# Substitutions in a minibinder against a phosphoribosyltransferase domain-containing protein

The target is a phosphoribosyltransferase domain-containing protein from Candidatus Nomurabacteria.

Target sequence: MNDLNSIGQKVNQFVIEHQAELADFDLVIGVSRGGLIPAALIAAKLDKPLIAAYIDRQNKVYLDKPEWIKDKKVLLVDDICRTGLTLSLIKKLAEEASPSLLKTFTLFCLSKSSFKTDYTTIIETDIKLPWD

Starting binder: SEEELKEKMEEIIRLLGEITDMSEEQEKFVQSLMKFIANSENKEFISDAMDFVIFLLKFFKKQAEEQ

In silico complex, binder last:
């Protein structure tokens, strides 16, 4: 079940399970649009600032407030990793802003994805989320 | 457009006035997006975030009505 309540419980479990590690993060980056919901929820639970990234149809990456990233521990958040292209391109741009650490989170990741998300739940077939 | 953003903000304010029993956790969630909106300089990011605030508030209102 992938309603908003179950997604909230999933994020809560993630934060509890990794509490010591997550407490050291400085900044959350949400991948617009779908990633903004889990990113905002994580940022709220950690009491940390939130910025956004977006990738257009030509695979050009836009990053809000890249100056906030330098020397920071950053969590990059999306909702679903399907092929991994979006996260690989956004991660590359975020890394160019010189964070001290960058980790990635998605609610789910398709098993066929070429991108290795640091925190995720692997799924075999695509799913719908309540904001789809 | 700035008119669309204004309309979305008016909708957010109206929904906030209609919801009387948001939990502390729900308030922090909404506030995380509102802080993002206040700090962002990109109108498309702001518009997307406002859509999600409206989505969340409608969900919380419906949930409160169902008990």
């Amino acid at each position: 079940m992938n309603d908003l309540n179950s997604i909230g419980q999933k994020v809560n479990q993630f934060v509890i399970e990794h509490q010591a590690e997550l407490a050291d993060f400085d900044l959350v980056i949400g991948v617009s649009r779908g990633g903004l919901i889990p990113a905002a929820l994580i940022a709220a639970k950690l009491d940390k600032p939130l910025i956004a990234a977006y990738i257009d149809r030509q695979n050009k990456v836009y990053l809000d407030k890249p100056e906030w990233i330098k020397d920071k521990k950053v969590l990059l958040v999306d909702d679903i990793c399907r092929t991994g292209l979006t996260l690989s391109l956004i991660k590359k741009l975020a890394e160019e802003a010189s964070p001290s650490l960058l980790k990635t989170f998605t609610l789910f990741c398709l098993s066929k994805s070429s991108f290795k998300t640091d925190y995720t739940t692997i799924i075999e077939t695509d799913i719908k989320l309540p904001w789809d | 457009s700035e008119e669309e953003l204004k309309e979305k903000m008016e909708e957010i304010i109206r929904l906030l006035g209609e919801i009387t029993d948001m939990s502390e956790e729900q308030e922090k969630f909404v506030q995380s997006l509102m802080k993002f909106i206040a700090n962002s300089e990109n109108k498309e990011f702001i518009s997307d975030a406002m859509d999600f605030v409206i989505f969340l508030l409608k969900f919380f209102k419906k949930q409160a009505e169902e008990q």

All structures and binding effects here are computed predictions, not measurements.

## E41D and F55D

The first candidate shortens binder E41, which forms a salt bridge with target K65, and puts an acid in place of F55, which rests on target P130. Assuming the binder acquires E41D and F55D, the complex is predicted to be far less stable.

No reliable binding mode emerges. A charge beside a nonpolar proline may be costly, and the shorter acid at 41 may miss the lysine.

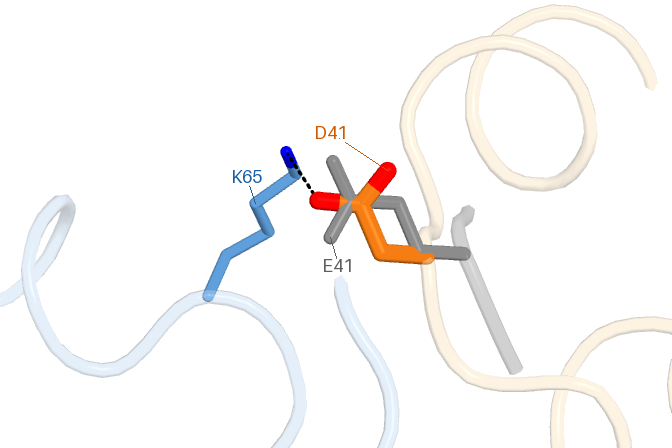
E41D near target K65, with the old side chain gray, the new one orange and the target residue blue. The close-ups each come from a single predicted structure, whose polar contacts are dashed; the text goes by what most predictions agree on, which may be fewer bonds.

## F52P and L56F

Binder F52 nestles among target R33, L36, I37 and W131, while binder L56 meets target L4 and I37. F52P with L56F is worth a look because it severely impairs predicted binding.

The binder's placement becomes uncertain. Proline lacks the backbone hydrogen that a helix relies on, making it the likelier culprit, though the larger residue at 56 could also crowd the interface.

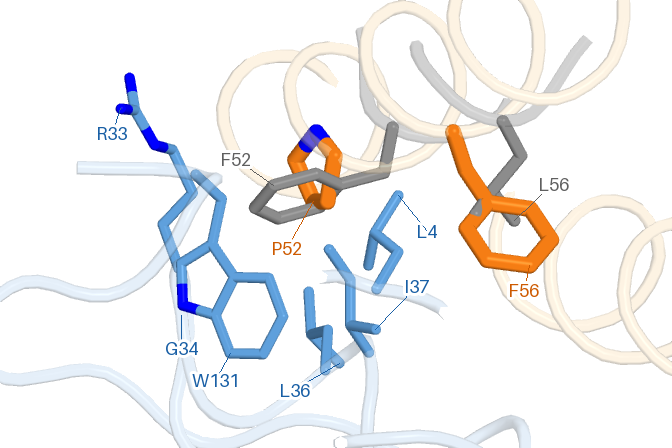
F52P and L56F with target L4, R33, L36, I37 and W131.

## D48Q and D51W

Binder D48 hydrogen-bonds to target S32 and forms a salt bridge with target R33, which binder D51 only grazes. The D48Q/D51W variant is expected to bind far more weakly than the parent sequence.

There is no dependable structure to inspect, but removing both acids plausibly leaves the arginine without a countercharge.

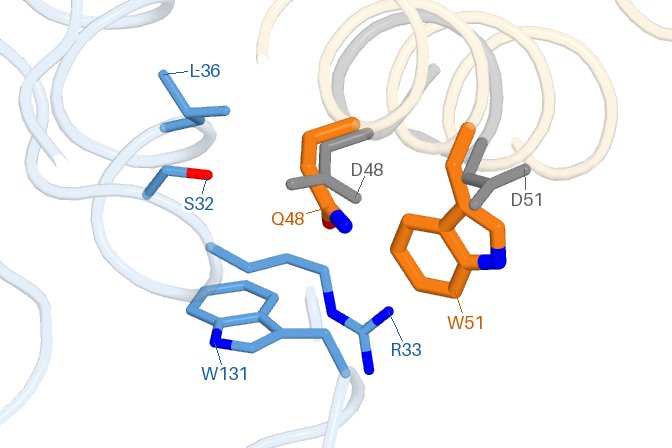
D48Q and D51W with target S32, R33, L36 and W131.

## F45I and F52S

Two binder rings are replaced: F45, which covers target S32, A52, A53, Y54 and D64, and F52, in its niche around target I37 and W131. Carrying F45I and F52S, the modelled complex appears less stable.

I45 keeps target A52 and Y54, S52 reaches only target I37, and binder S32 loses its hydrogen bond to target A40. New contacts form elsewhere, but probably cannot offset a small, polar serine in a largely hydrophobic site.

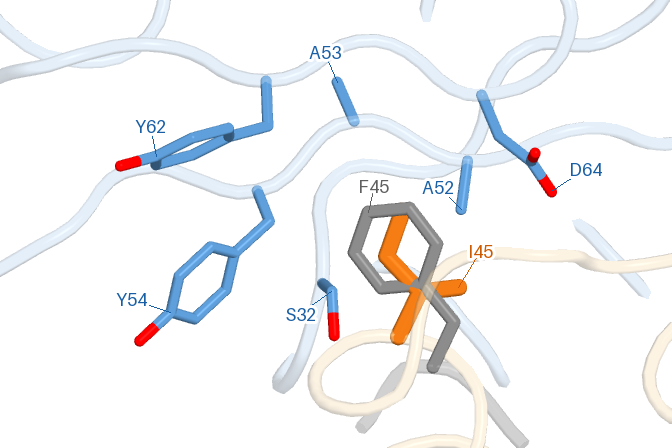
F45I with target S32, A52, A53, Y54 and D64.

## F45M and L56T

This candidate trades the broad contact of binder F45 for flexible methionine, and puts threonine at L56, beside target L4 and I37. With F45M and L56T, the complex is expected to be much less stable.

M45 retains most of the ring's neighbours, while T56 loses target I37. The shorter, more polar threonine may cover that surface poorly, although the two effects cannot be separated.

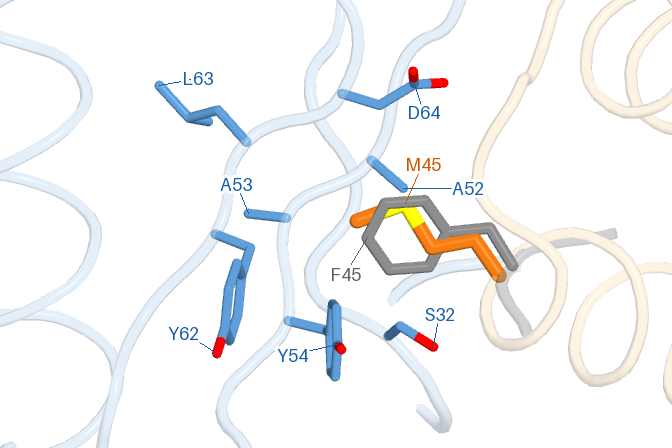
F45M with target S32, A52, A53, Y54 and D64.

## E41L and F59A

Binder E41 pairs with target K65, and binder F59 lies against target L4 and N5. E41L with F59A deserves attention because it sharply reduces computed binding.

The prediction settles on no clear arrangement. Leucine cannot form a salt bridge and alanine covers little of what a ring does, so either loss could matter.

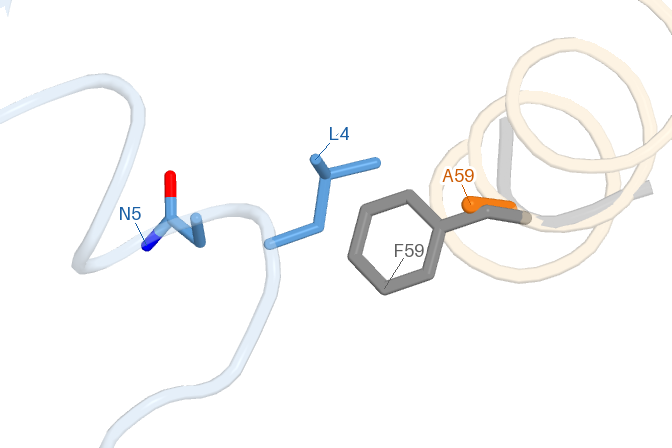
F59A with target L4 and N5.

## F36W and F59Q

Binder F36 sits on the target strand at L50, I51 and A52, and binder F59 on the target helix at L4 and N5. The F36W/F59Q variant is predicted to be a much weaker binder than the parent sequence.

Its contacts cannot be assigned reliably. Tryptophan may be too bulky against the strand, and glutamine too polar for target L4.

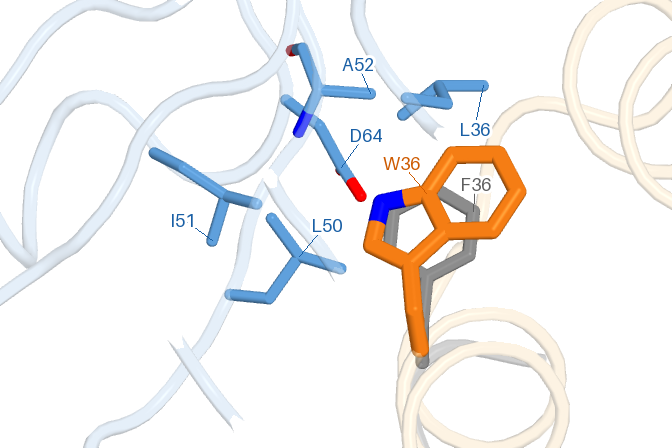
F36W with target L36, L50, I51 and A52.

## N39S and A49V

Binder N39 just brushes target K65 and W68, as binder A49 does target L36. Carrying N39S and A49V, the computed complex appears far less stable.

No convincing pose remains, and such faint original contacts do not explain why. Valine's extra bulk or lower preference for helices might disturb the binder itself.

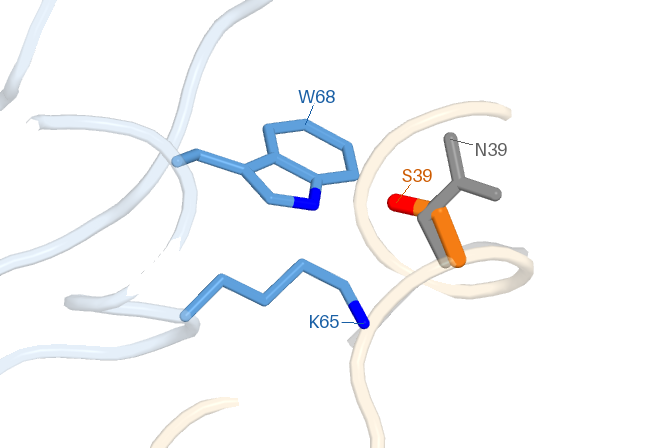
N39S with target K65 and W68.

## F29W and E44R

Binder F29 rests on target A40 and L41, while binder E44 has no lasting target contact. Assuming the binder acquires F29W and E44R, the complex is predicted to be more stable, and this candidate becomes the parent sequence.

W29 spans target L4, G8 and L41, R44 lies against target Y54, and binder F55 gains target W131. Both the larger ring and the long arginine plausibly bury more surface, so neither gets sole credit.

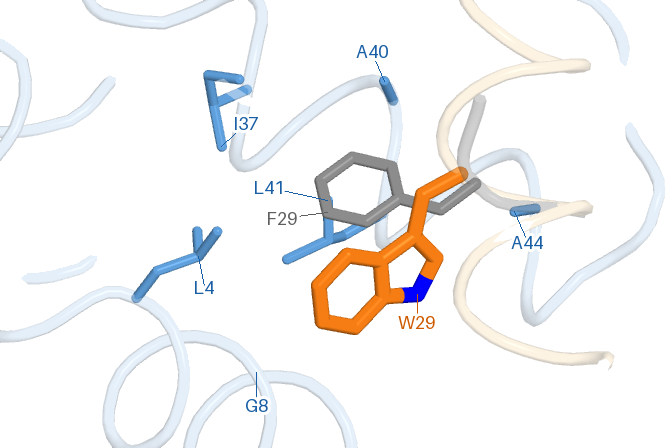
F29W with target L4, G8, A40 and L41.

## N39W and F45W

Tryptophans replace binder N39, now against target W68, and binder F45, over the target strand at A52 to Y54. N39W with F45W is instructive because it greatly impairs predicted binding.

W39 adds target P49. W45 gains target Y62 and L63 but leaves S32 and A53, and binder S40 loses its hydrogen bond to target D64. The bigger rings may reach new surface at the expense of the existing fit.

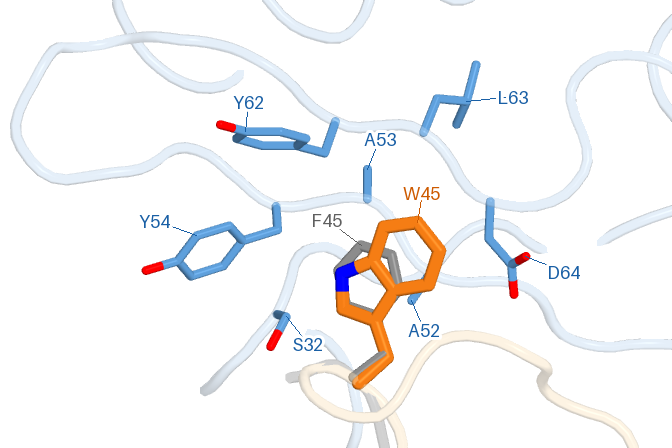
F45W with target A52, Y54, Y62, L63 and D64.

## L33F and N39T

Binder L33 touches target A40, and binder N39 touches target W68. The L33F/N39T variant is modelled as a weaker binder than the parent sequence.

F33 extends to target L36 and I37, while binder L56 loses I37 as a target contact. T39 lets go of target W68. The new ring may simply be taking surface from a neighbour.

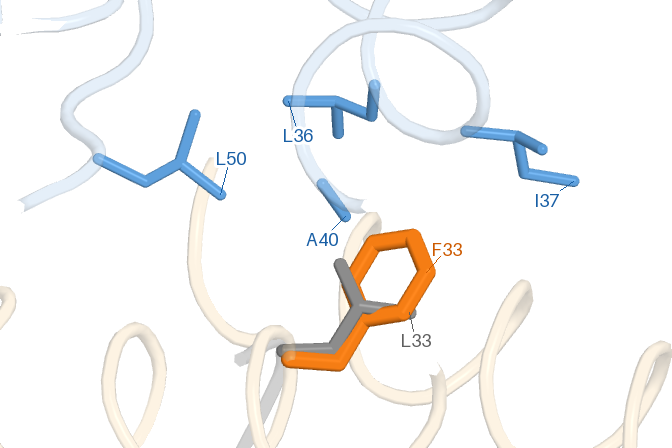
L33F with target L36, I37, A40 and L50.

## W29Y and Q63D

Binder W29 reaches target L4, G8 and L41, whereas binder Q63 merely skims target N5. Carrying W29Y and Q63D, the predicted complex appears much less stable.

Y29 keeps target L41 and adds K45 but gives up L4 and G8, and D63 finds no steady partner. Tyrosine may bridge the target helices less well than tryptophan, though the added acid could contribute.

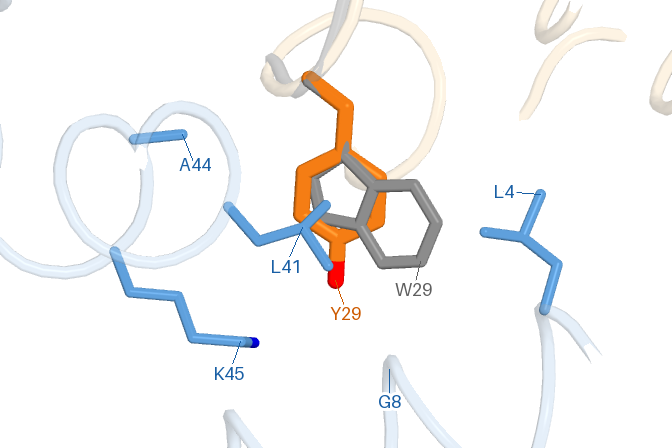
W29Y with target L4, G8, L41 and K45.

## S32I and N39W

Binder S32 sits by target A40 and A44, hydrogen-bonding to the A40 backbone, and binder N39 meets target W68. Once the binder acquires S32I and N39W, the complex is expected to be less stable.

I32 adds target A43, W39 adds target K65, and binder R44 gains a hydrogen bond to target Y54. Isoleucine has no hydroxyl, however, and losing serine's bond may outweigh those additions.

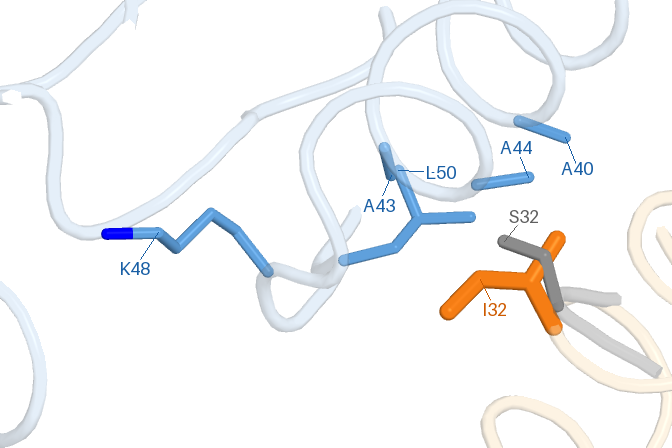
Binder S32I with target A40, A43 and A44.

## L33I and F45Y

These substitutions shift the branch of binder L33, next to target A40, and add a hydroxyl to binder F45, over target A52 to Y54. L33I with F45Y merits a look because it strongly impairs modelled binding.

I33 keeps target A40, Y45 loses target S32 and A53, and binder W29 trades target G8 for I37 and A40. The hydroxyl may fit poorly, but these modest shifts do not explain so large a drop.

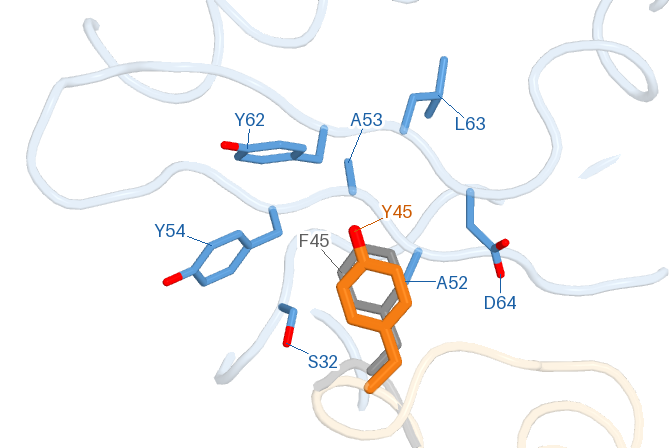
F45Y with target S32, A52, A53, Y54 and D64.

## E25Q and F45I

Binder E25 makes no persistent target contact, while binder F45 still covers target S32, A52 to Y54, and D64. The E25Q/F45I variant is predicted to be a stronger binder than the parent sequence, and replaces it.

Q25 hydrogen-bonds to target N12 and K45 and touches L41. I45 holds target A52 and Y54, and binder W29 gains a hydrogen bond to the target I37 backbone. The new polar bonds may drive the gain. Since isoleucine is acceptable here, F52S looks the likelier cause of the earlier F45I/F52S loss.

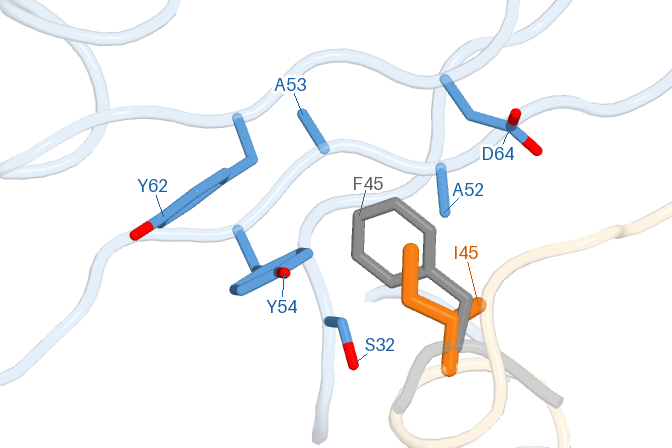
F45I with target A52, A53, Y54, Y62 and D64.

## S32N and L56V

Binder S32 donates its hydrogen bond to target A40, and binder L56 now leans on target L4. Carrying S32N and L56V, the modelled complex appears far less stable.

The binder no longer docks with any certainty. Asparagine may be too large for serine's close approach, and valine too short to replace leucine.

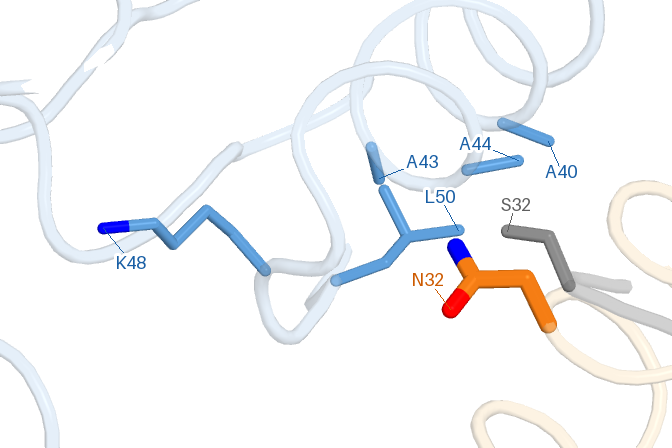
Binder S32N with target A40, A43 and A44.

## Q25E and F36V

Binder Q25, bonded to target N12 and K45, returns to glutamate, while binder F36, against target L36 and L50 to A52, shrinks to valine. Assuming the binder acquires Q25E and F36V, the complex is predicted to be more stable, so both carry forward.

E25 now forms a salt bridge with target K45, and V36 touches only target L50. Binder L33, I45 and L56 gain target L36, A53 and I37 respectively, although some other contacts lapse. Less bulk at 36 may let the helices settle better, and the charge pair may help too.

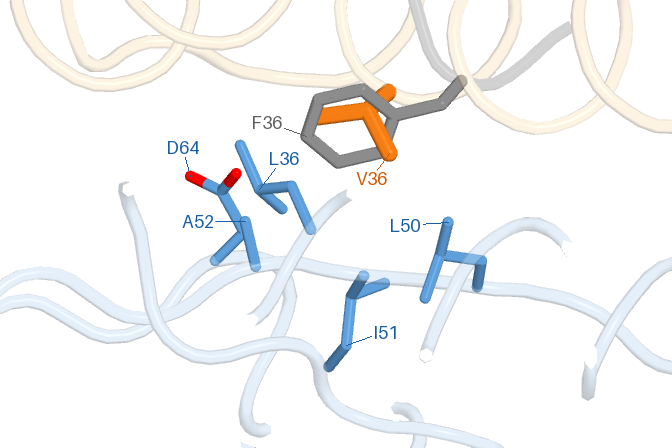
F36V with target L36, L50, I51 and A52.

## E25D and F59Y

Binder E25 engages target L41 and K45, and binder F59 covers target L4 and N5. E25D with F59Y is worth noting because it leaves predicted binding about the same, and the parent sequence stays.

D25 loses steady contact with the target, while Y59 keeps target L4. This suggests that the salt bridge is dispensable and tyrosine tolerated, unless opposing effects cancel.

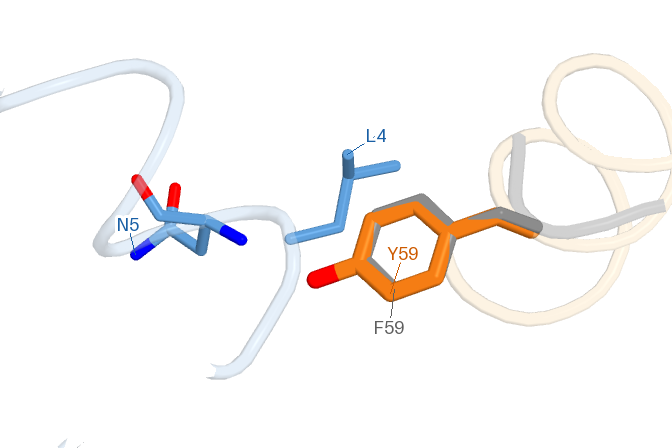
F59Y with target L4 and N5.

## E41Y and F59L

Binder E41 now only grazes target D64, while binder F59 remains on target L4 and N5. The E41Y/F59L variant is expected to be a weaker binder than the parent sequence.

Y41 makes only glancing contact with target D64 and K65, and L59 keeps target L4 alone. Tyrosine at 59 also loses target N5 without an evident penalty, so the missing ring or the loop substitution seems the likelier cause.

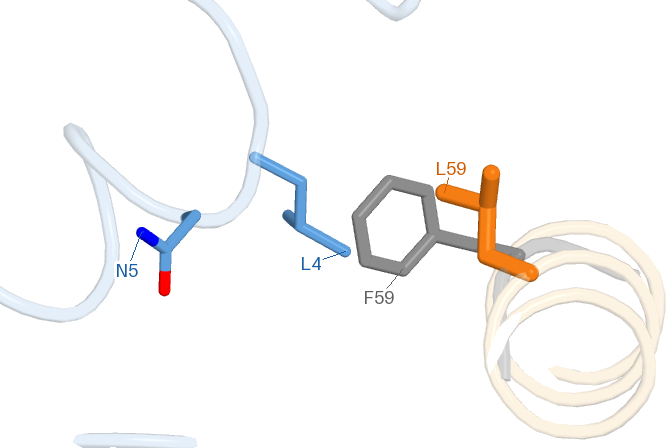
F59L with target L4 and N5.

## What this target wants from a binder

The best design is the Q25E/F36V candidate, which is predicted to bind far better than the start. Its net substitutions are F29W, F36V, E44R and F45I.

Final binder: SEEELKEKMEEIIRLLGEITDMSEEQEKWVQSLMKVIANSENKRIISDAMDFVIFLLKFFKKQAEEQ

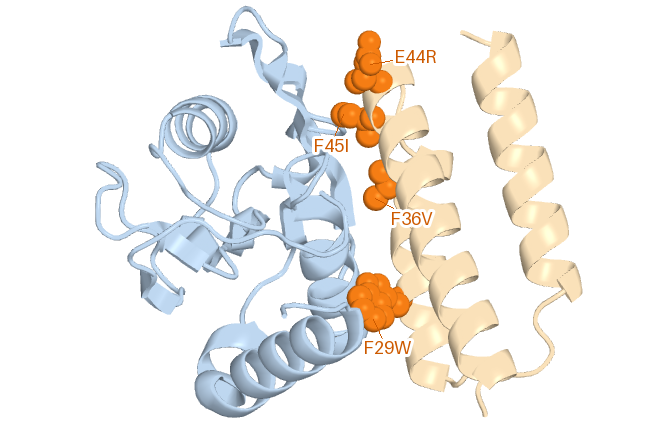
The whole final complex, with the target pale blue, the binder pale orange and side chains that differ from the start as orange spheres.

Because substitutions come in pairs, preferences at single positions remain inferences. The predictions favor a hydrophobic face of binder W29, L33, F52, F55, L56 and an aromatic residue at 59, covering target L4, L36, I37, A40, L41, P130 and W131. Along the target strand from L50 to Y54, they favor a design with compact, branched V36 and I45, flanked by the long side chain of binder R44.

They also favor a few well-placed polar groups: a small hydroxyl at binder 32 for the target A40 backbone, binder S40 for target D64, and acids at binder 48 and 51 for target R33. The salt bridge from binder E25 seems optional.

The predictions disfavor candidates with proline in the contact helix, small or polar replacements at binder 52, 55 and 56, no ring at 59, larger residues at 32, or rings bigger than phenylalanine at 36 and 45.